Student: The target is the Bacterial toxin 50 domain-containing protein from Staphylococcus pseudintermedius.

Target sequence: MKNNKGIKVELNPNKQNRHQLGHKLYEDYKKKNLQKGLPIPSYTELDNNELNSFIQQKTGSGRLIASDTGEWRNKEVIDFGKDIGKVNINGKFITTKWGIVHYSKTGTHVIPKKED

Starting minibinder: NEAREAQREFNRIMKRQIRIARYIAQRILRELREALGDAGRRLVDELENQLDSIFYRLYRLFSRDDGPSDSEIVEEVIDPDPDDEEELEDLVNQ

Structure prediction before any mutation:
Amino acid sequence: MKNNKGIKVELNPNKQNRHQLGHKLYEDYKKKNLQKGLPIPSYTELDNNELNSFIQQKTGSGRLIASDTGEWRNKEVIDFGKDIGKVNINGKFITTKWGIVHYSKTGTHVIPKKED
Amino acid sequence: NEAREAQREFNRIMKRQIRIARYIAQRILRELREALGDAGRRLVDELENQLDSIFYRLYRLFSRDDGPSDSEIVEEVIDPDPDDEEELEDLVNQ
């Protein structure tokens, strides 16, 4: 991943907590999805401090996600090498080591992804 | 081969159009909420839920082959990052 000025690589707990199993923000997100007939969200099971440590270690090592015009979309697919949570695939939750890291000026967060 | 590449490009274009269409729908729903107020809140919420279900299914259709999981589709089209919303706003305002 390119380290652009203004992008904060440190994990943002407020963003990550929407994706953490057992957190109130995840339960609210899950409830909203179910009301819309959408799938139950994937979730992380590795705590924020450990996820942040892996992001610092692995940032830039993965596959960059680009737009139709080739511009980087501030997302990176990373193999964390360790189980980080579960991804919902056709209603079945599958343990995964893969995640999409989302980058922003206010920090990062990780969403579990099916294996590449 | 050229046919597979053309299909992938078509899928990318369709997925972008679905993201744009959903953004426009959201803007219209906000206007309806303002116009109808509390009296229409349940109706507009139900309409939004039905539209988002449709946008999810359409996006999924063009993501079948090597595309994202179901939950990744929701993150891409229904609950996009703020940076993606800025891009969509620029495209709509052209």

Tutor: Every structure and binding outcome here is a prediction, with no measurement behind it.

Student: The first mutant is S53A/D70E. Binder Ser53 grazes target Lys36 and Leu38, and Asp70 rests against target Pro39. Which way does affinity shift?

Tutor: Neither way; it is likely about unchanged. Glu70 keeps Pro39 and hydrogen-bonds to the backbone of target Asn90, but binder Gly67 loses its bond to target Lys114, perhaps cancelling the gain. The start remains our reference.

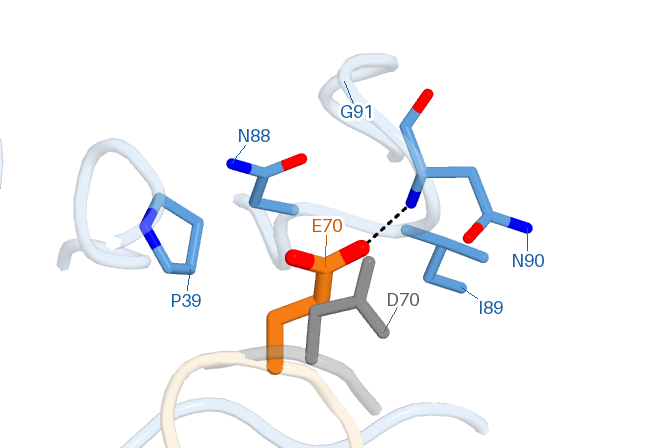
D70E near target Pro39, Asn88 and Asn90, with the old side chain gray, the new one orange and target residues blue. Each close-up shows one of several predicted models, with close polar atoms joined by dashes; the discussion ignores those that don't recur across predictions.

Student: Suppose we introduce R16I/E48M. Arg16 forms a salt bridge with target Asp68, and Glu48 brushes target Lys36. What happens to binding?

Tutor: Probably little change. Ile16 lies against Asp68, and Met48 finds no lasting partner. Binder Arg12 takes over the salt bridge, which may compensate.

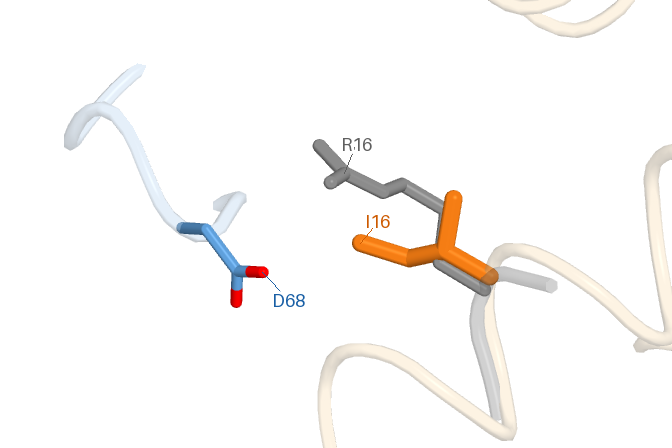
R16I beside target Asp68.

Student: Does R16E/I20A reduce affinity? It changes that same arginine, plus an isoleucine with no stable target contact.

Tutor: No, it is predicted to raise it, and this becomes the reference. Glu16 sits near the like-charged Asp68, Ala20 stays off the target, and binder Asp81 gains contact with target Lys15. These contacts don't readily explain the improvement.

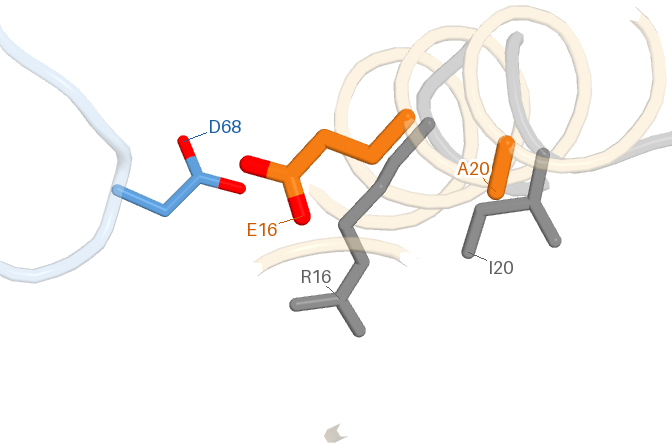
R16E/I20A with target Asp68.

Student: Would ordering D70V/E72A give me a better binder? In helix 3, Asp70 touches target Pro39 and Glu72 touches target Ile100.

Tutor: No, a far worse one is predicted, with no reliable placement on the target. Losing acidic groups near a lysine-rich target loop may matter, though either swap could be responsible.

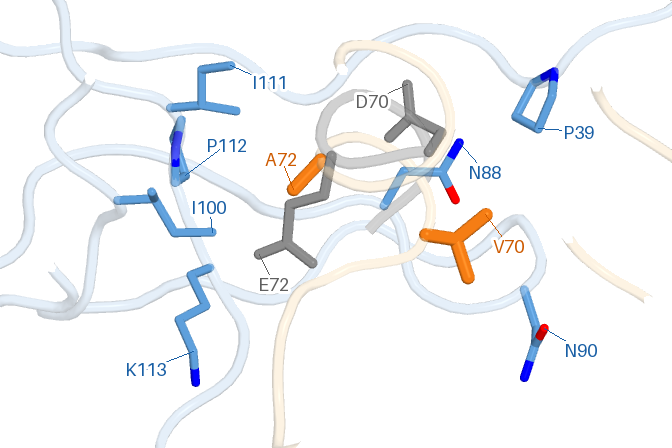
D70V/E72A with target Pro39, Ile100 and Lys113.

Student: Predict the direction for D52E/V74R. Asp52 pairs with target Lys36, and Val74 sits against target Tyr29.

Tutor: Sharply downward, most likely; the complex no longer models convincingly. Glutamate preserves the charge, so I suspect the long, positive arginine in valine's compact spot.

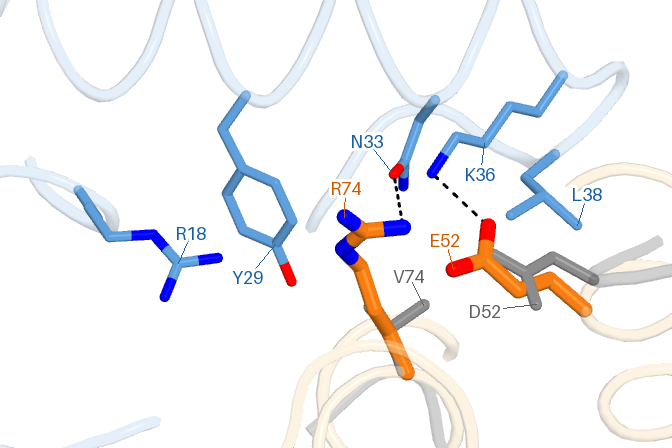
D52E/V74R with target Tyr29, Lys36 and Leu38.

Student: What would E75F/D79E do? Glu75 contacts target His102, His109 and Ile111, hydrogen-bonding to His109. Asp79 bridges to target Arg18.

Tutor: Binding would probably weaken greatly, and the docking becomes uncertain. Phenylalanine adds bulk and cannot make that hydrogen bond, while a longer acid might misalign the bridge.

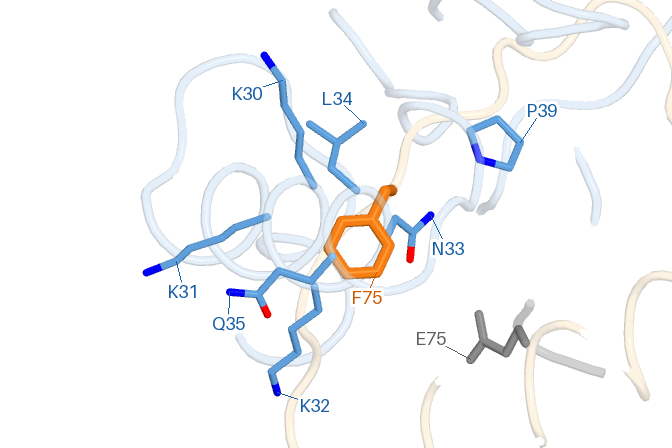
E75F laid onto the earlier design's pose, with target Asn33, Gln35 and Pro39.

Student: Does R60I/D83P lower affinity? Arg60 hydrogen-bonds to target Asn90. Asp83 pairs with target Lys15 and bonds to target Ser104 and Thr106.

Tutor: Yes, the predicted drop is large, and no dependable binding arrangement emerges. Neither new side chain can hydrogen-bond, and proline may also disturb helix 4.

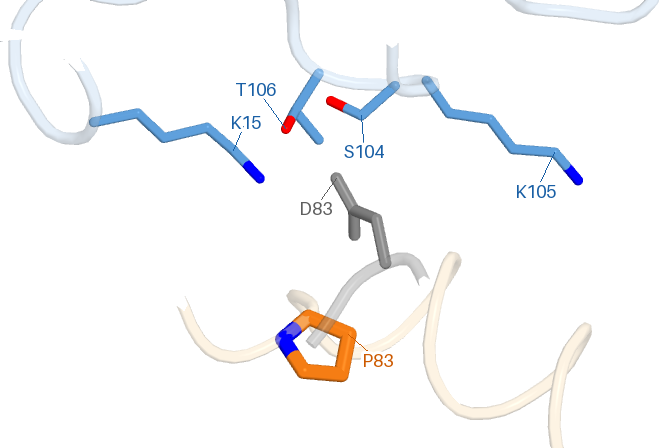
D83P with target Lys15, Ser104 and Thr106.

Student: Would E75N/I78L be a better binder? Glu75 lies by those target histidines and Ile111, and Ile78 leans on target Leu38.

Tutor: No, a much worse one is expected, with its position unresolved. Asparagine loses charge and reach, and leucine branches differently from isoleucine. This pair alone cannot tell us which matters.

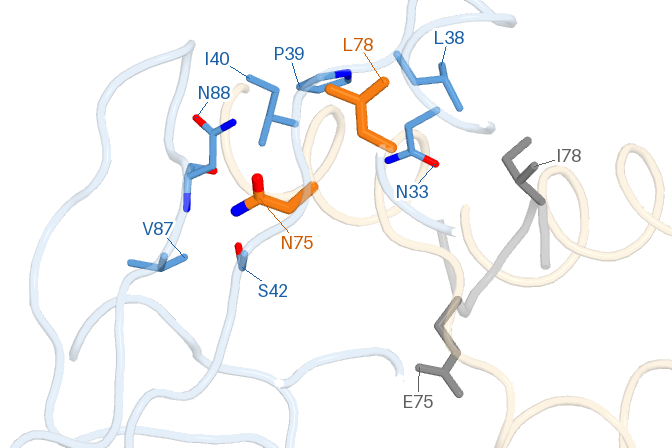
E75N/I78L laid onto the earlier design's pose, with target Leu38, Pro39 and Ser42.

Student: Which way does I13N/R19A move affinity? Ile13 skims target Asp68, and Arg19 sits near the like-charged target Arg73.

Tutor: Likely far downward. Neither replacement holds the target, the binder shifts, and its Ile78 leaves target Leu38. Any relief from repulsion seems outweighed, perhaps because the old residues support helix 1.

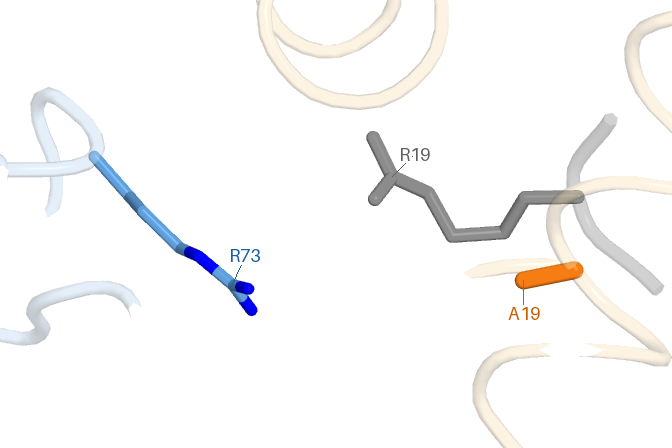
R19A beside target Arg73.

Student: Suppose we try R19T/E75D, changing the arginine near target Arg73 and shortening the glutamate by target His109.

Tutor: Binding would probably weaken. Thr19 makes no lasting contact, and Asp75 bonds to target Tyr29 and Ser42, keeping Ile111. The binder moves again, and its Glu76 loses the bridge to Arg73. Both mutants lacking Arg19 shift, hinting that it helps set the orientation.

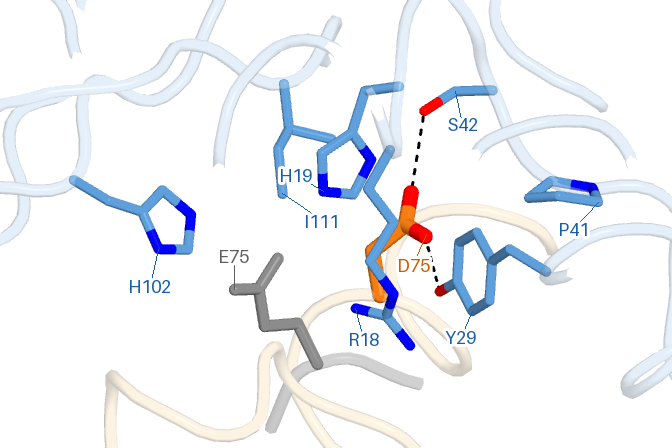
E75D with target Tyr29, Ser42 and Ile111.

Student: Does E16I/D83E reduce affinity? Glu16 is near target Asp68, and Asp83 engages target Lys15, Ser104 and Thr106.

Tutor: No, predicted affinity rises, making this the reference. Ile16 rests on Asp68, and Glu83 moves to target Asn74. Binder Asp70 gains hydrogen bonds to the backbone of target Asn88 and Asn90, and Gly67 regains Lys114. Removing a like-charge pairing may help, but neither swap is tested alone.

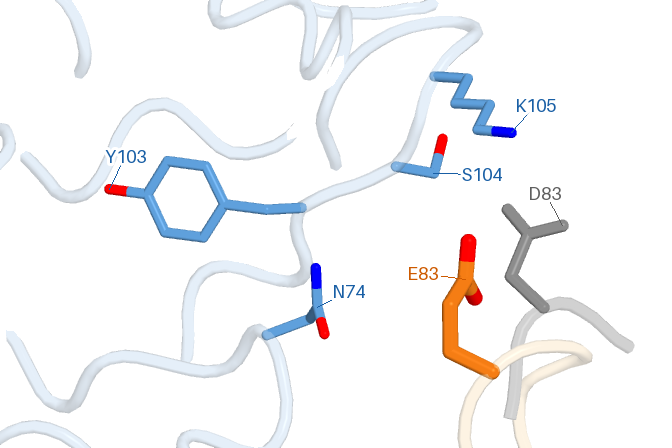
D83E with the old binder laid onto the new pose, showing target Asn74 and Ser104.

Student: Would ordering V74K/D81N get me a better binder? Val74 now touches target Pro39, and Asp81 hydrogen-bonds to target His102.

Tutor: No, it is predicted to be far worse. Lys74 reaches target Tyr29, Asn33 and Leu38, but Asn81 only grazes target Lys75 and His102, and the bonds to target Lys114 and the Asn90 backbone disappear. As with arginine, a long positive residue at binder position 74 may unseat its neighbours.

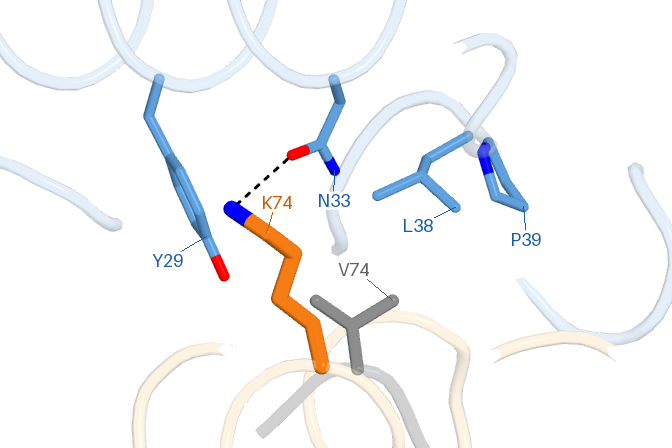
V74K with target Tyr29, Asn33, Leu38 and Pro39.

Student: Predict the shift for E75N/E76D. Glu75 now bonds to target Tyr29 and touches Ile111, while Glu76 bridges target Arg73 and Lys75.

Tutor: Affinity likely stays about level. Binder Asn75 hydrogen-bonds to target Lys75, and Asp76 keeps Arg73, which may suffice. That casts suspicion on I78L in the earlier pair, although the reference has since changed.

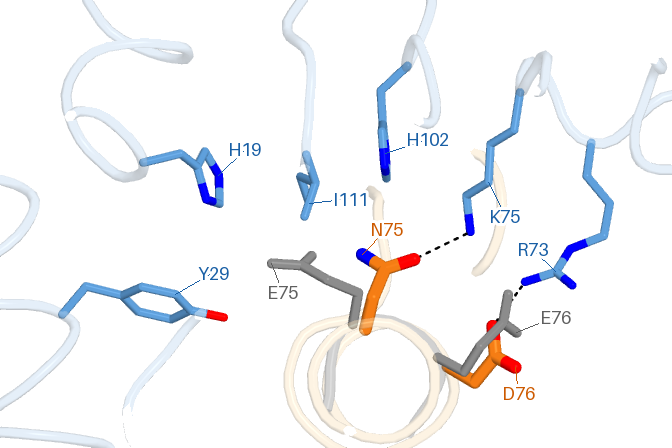
E75N/E76D with target Tyr29, Arg73 and Lys75.

Student: What happens with D79E/E83M? Asp79 pairs with target Arg18, and Glu83 lies against target Asn74.

Tutor: Binding would probably weaken severely, with no trustworthy complex modelled. Both mutants carrying D79E fare this way, suggesting that the bridge needs aspartate's length, though each has a second swap.

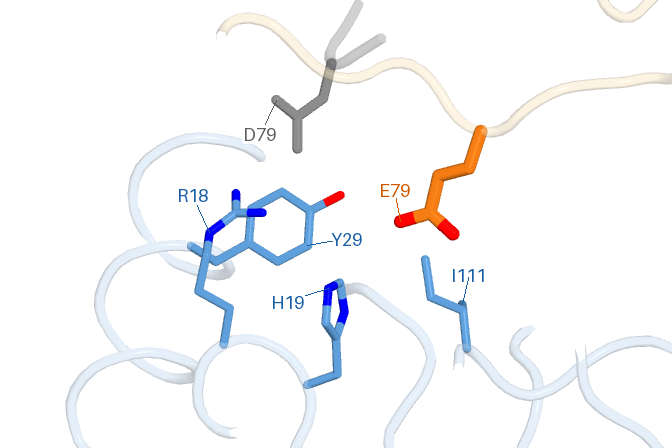
D79E laid onto the earlier design's pose, with target Arg18 and His19.

Student: Does S53Q/E87R cost affinity? Ser53 lightly meets target Lys36 and Leu38, and Glu87 bridges to target Arg73.

Tutor: No, predicted affinity is about the same. Gln53 bonds to the Lys36 backbone. Arg87 lies along Arg73 and bonds to target Asn74 and the Trp72 backbone, possibly making up for the lost bridge.

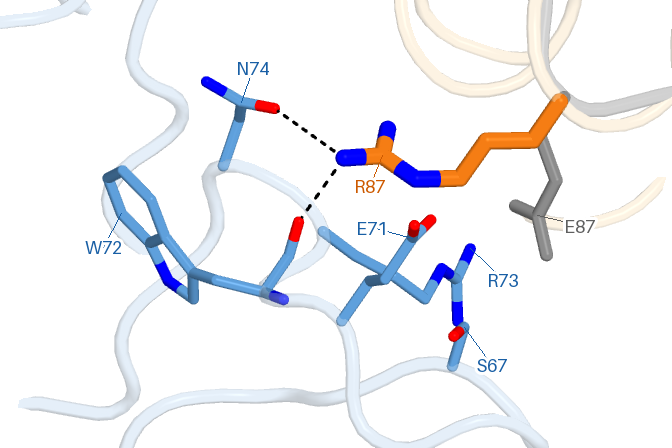
E87R with target Trp72, Arg73 and Asn74.

Student: Would A39D/D84A be a better binder? Ala39 has no regular target partner, and Asp84 pairs with target Arg73 and Lys75.

Tutor: No, a far worse one is expected. Neither new residue engages the target, and binder Asp81 loses its bond to target His102. Removing the acid from that positive patch is the likeliest cause.

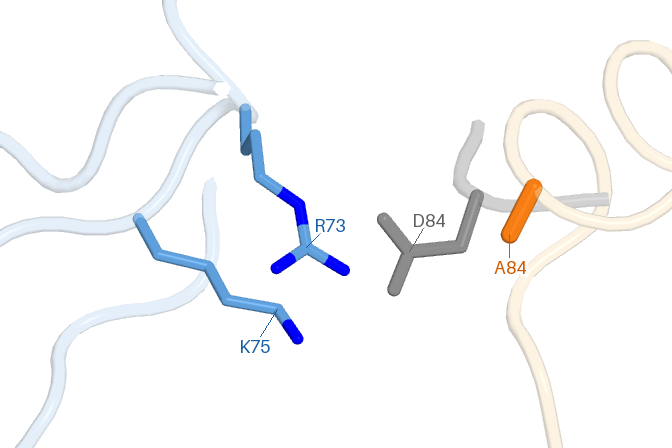
D84A with target Arg73 and Lys75.

Student: Which direction for E48W/S71H? Glu48 is only just in reach of target Lys36, and Ser71 nestles against target Ser42.

Tutor: Likely steeply downward, with no clear way to dock. Methionine seems tolerated at binder position 48, so histidine crowding serine's spot is plausible, though tryptophan could also contribute.

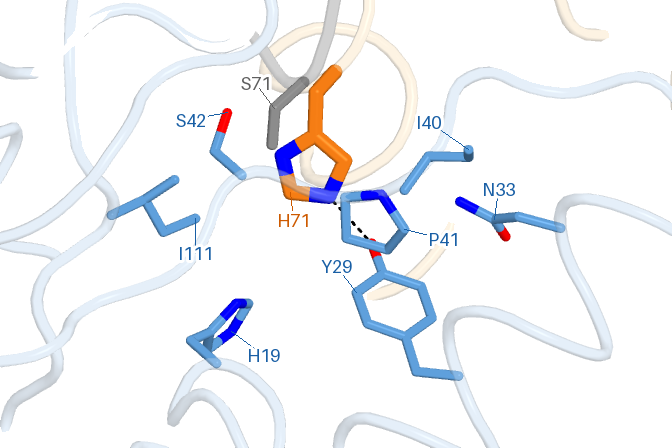
S71H with target Tyr29, Pro41 and Ser42.

Student: Suppose we introduce I16R/P68M. Ile16 touches target Asp68, while the binder's Pro68 has no settled contact.

Tutor: Probably little change. Arg16 restores the salt bridge, Met68 stays off the target, and binder Gly67 loses target Lys114. Arginine and isoleucine again look roughly interchangeable at position 16.

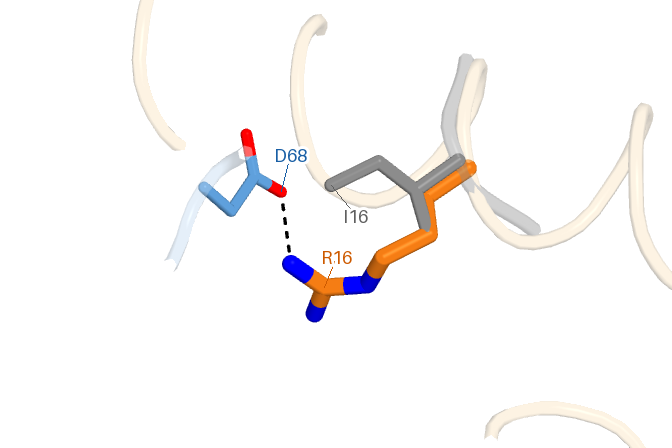
I16R beside target Asp68.

Student: Does N49D/E76G reduce affinity? Asn49 lies against target Lys36, and Glu76 bridges target Arg73 and Lys75.

Tutor: Yes, greatly in the prediction, which cannot place the binder with confidence. Aspartate should suit a nearby lysine, so I suspect glycine, which removes those bridges and tends to loosen helices.

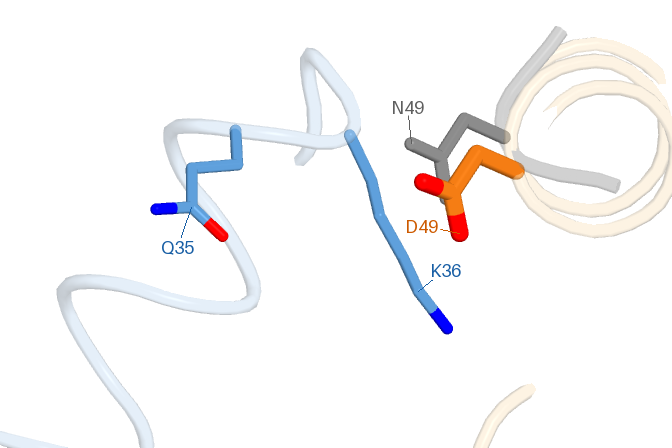
N49D with target Gln35 and Lys36.

Student: Which design comes out best overall?

Tutor: The reference from E16I/D83E, which is R16I/I20A/D83E relative to the start. It is predicted to bind far better than the start, with a confidently modelled interface.

Final sequence: NEAREAQREFNRIMKIQIRAARYIAQRILRELREALGDAGRRLVDELENQLDSIFYRLYRLFSRDDGPSDSEIVEEVIDPDPEDEEELEDLVNQ

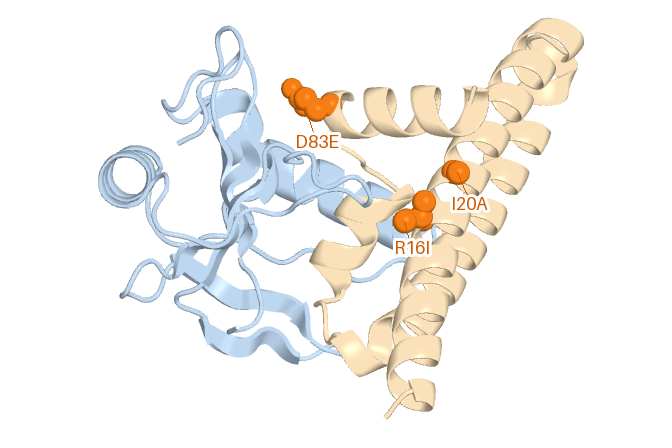
The whole final complex, with the target pale blue, the binder pale orange and side chains that differ from the start as orange spheres.

Student: So what does this target want from a binder?

Tutor: The predictions favor an acidic face on helix 3, the following loop and helix 4. Binder positions 76 and 84 want acids facing target Arg73 and Lys75, Asp79 pairs with target Arg18, and Asp81 bonds to target His102. Binder Asp70 and Glu72 add bonds to the target's backbone.

Alongside those, they favor a close fit: binder Tyr56, Val74 and Ile78 against target Leu38 and Pro39, and little Ser71 against target Ser42. Binder position 75 suits a polar side chain, either glutamate or, alongside Asp76, asparagine. Positions 16, 53 and 87 allow more variety.

They argue against long positive residues at 74, rings at 71 or 75, lengthening Asp79, and removing the acid at 76 or 84. Even I78L and replacing Arg19 look risky. Since every swap comes paired with another, these preferences for individual positions remain inferences.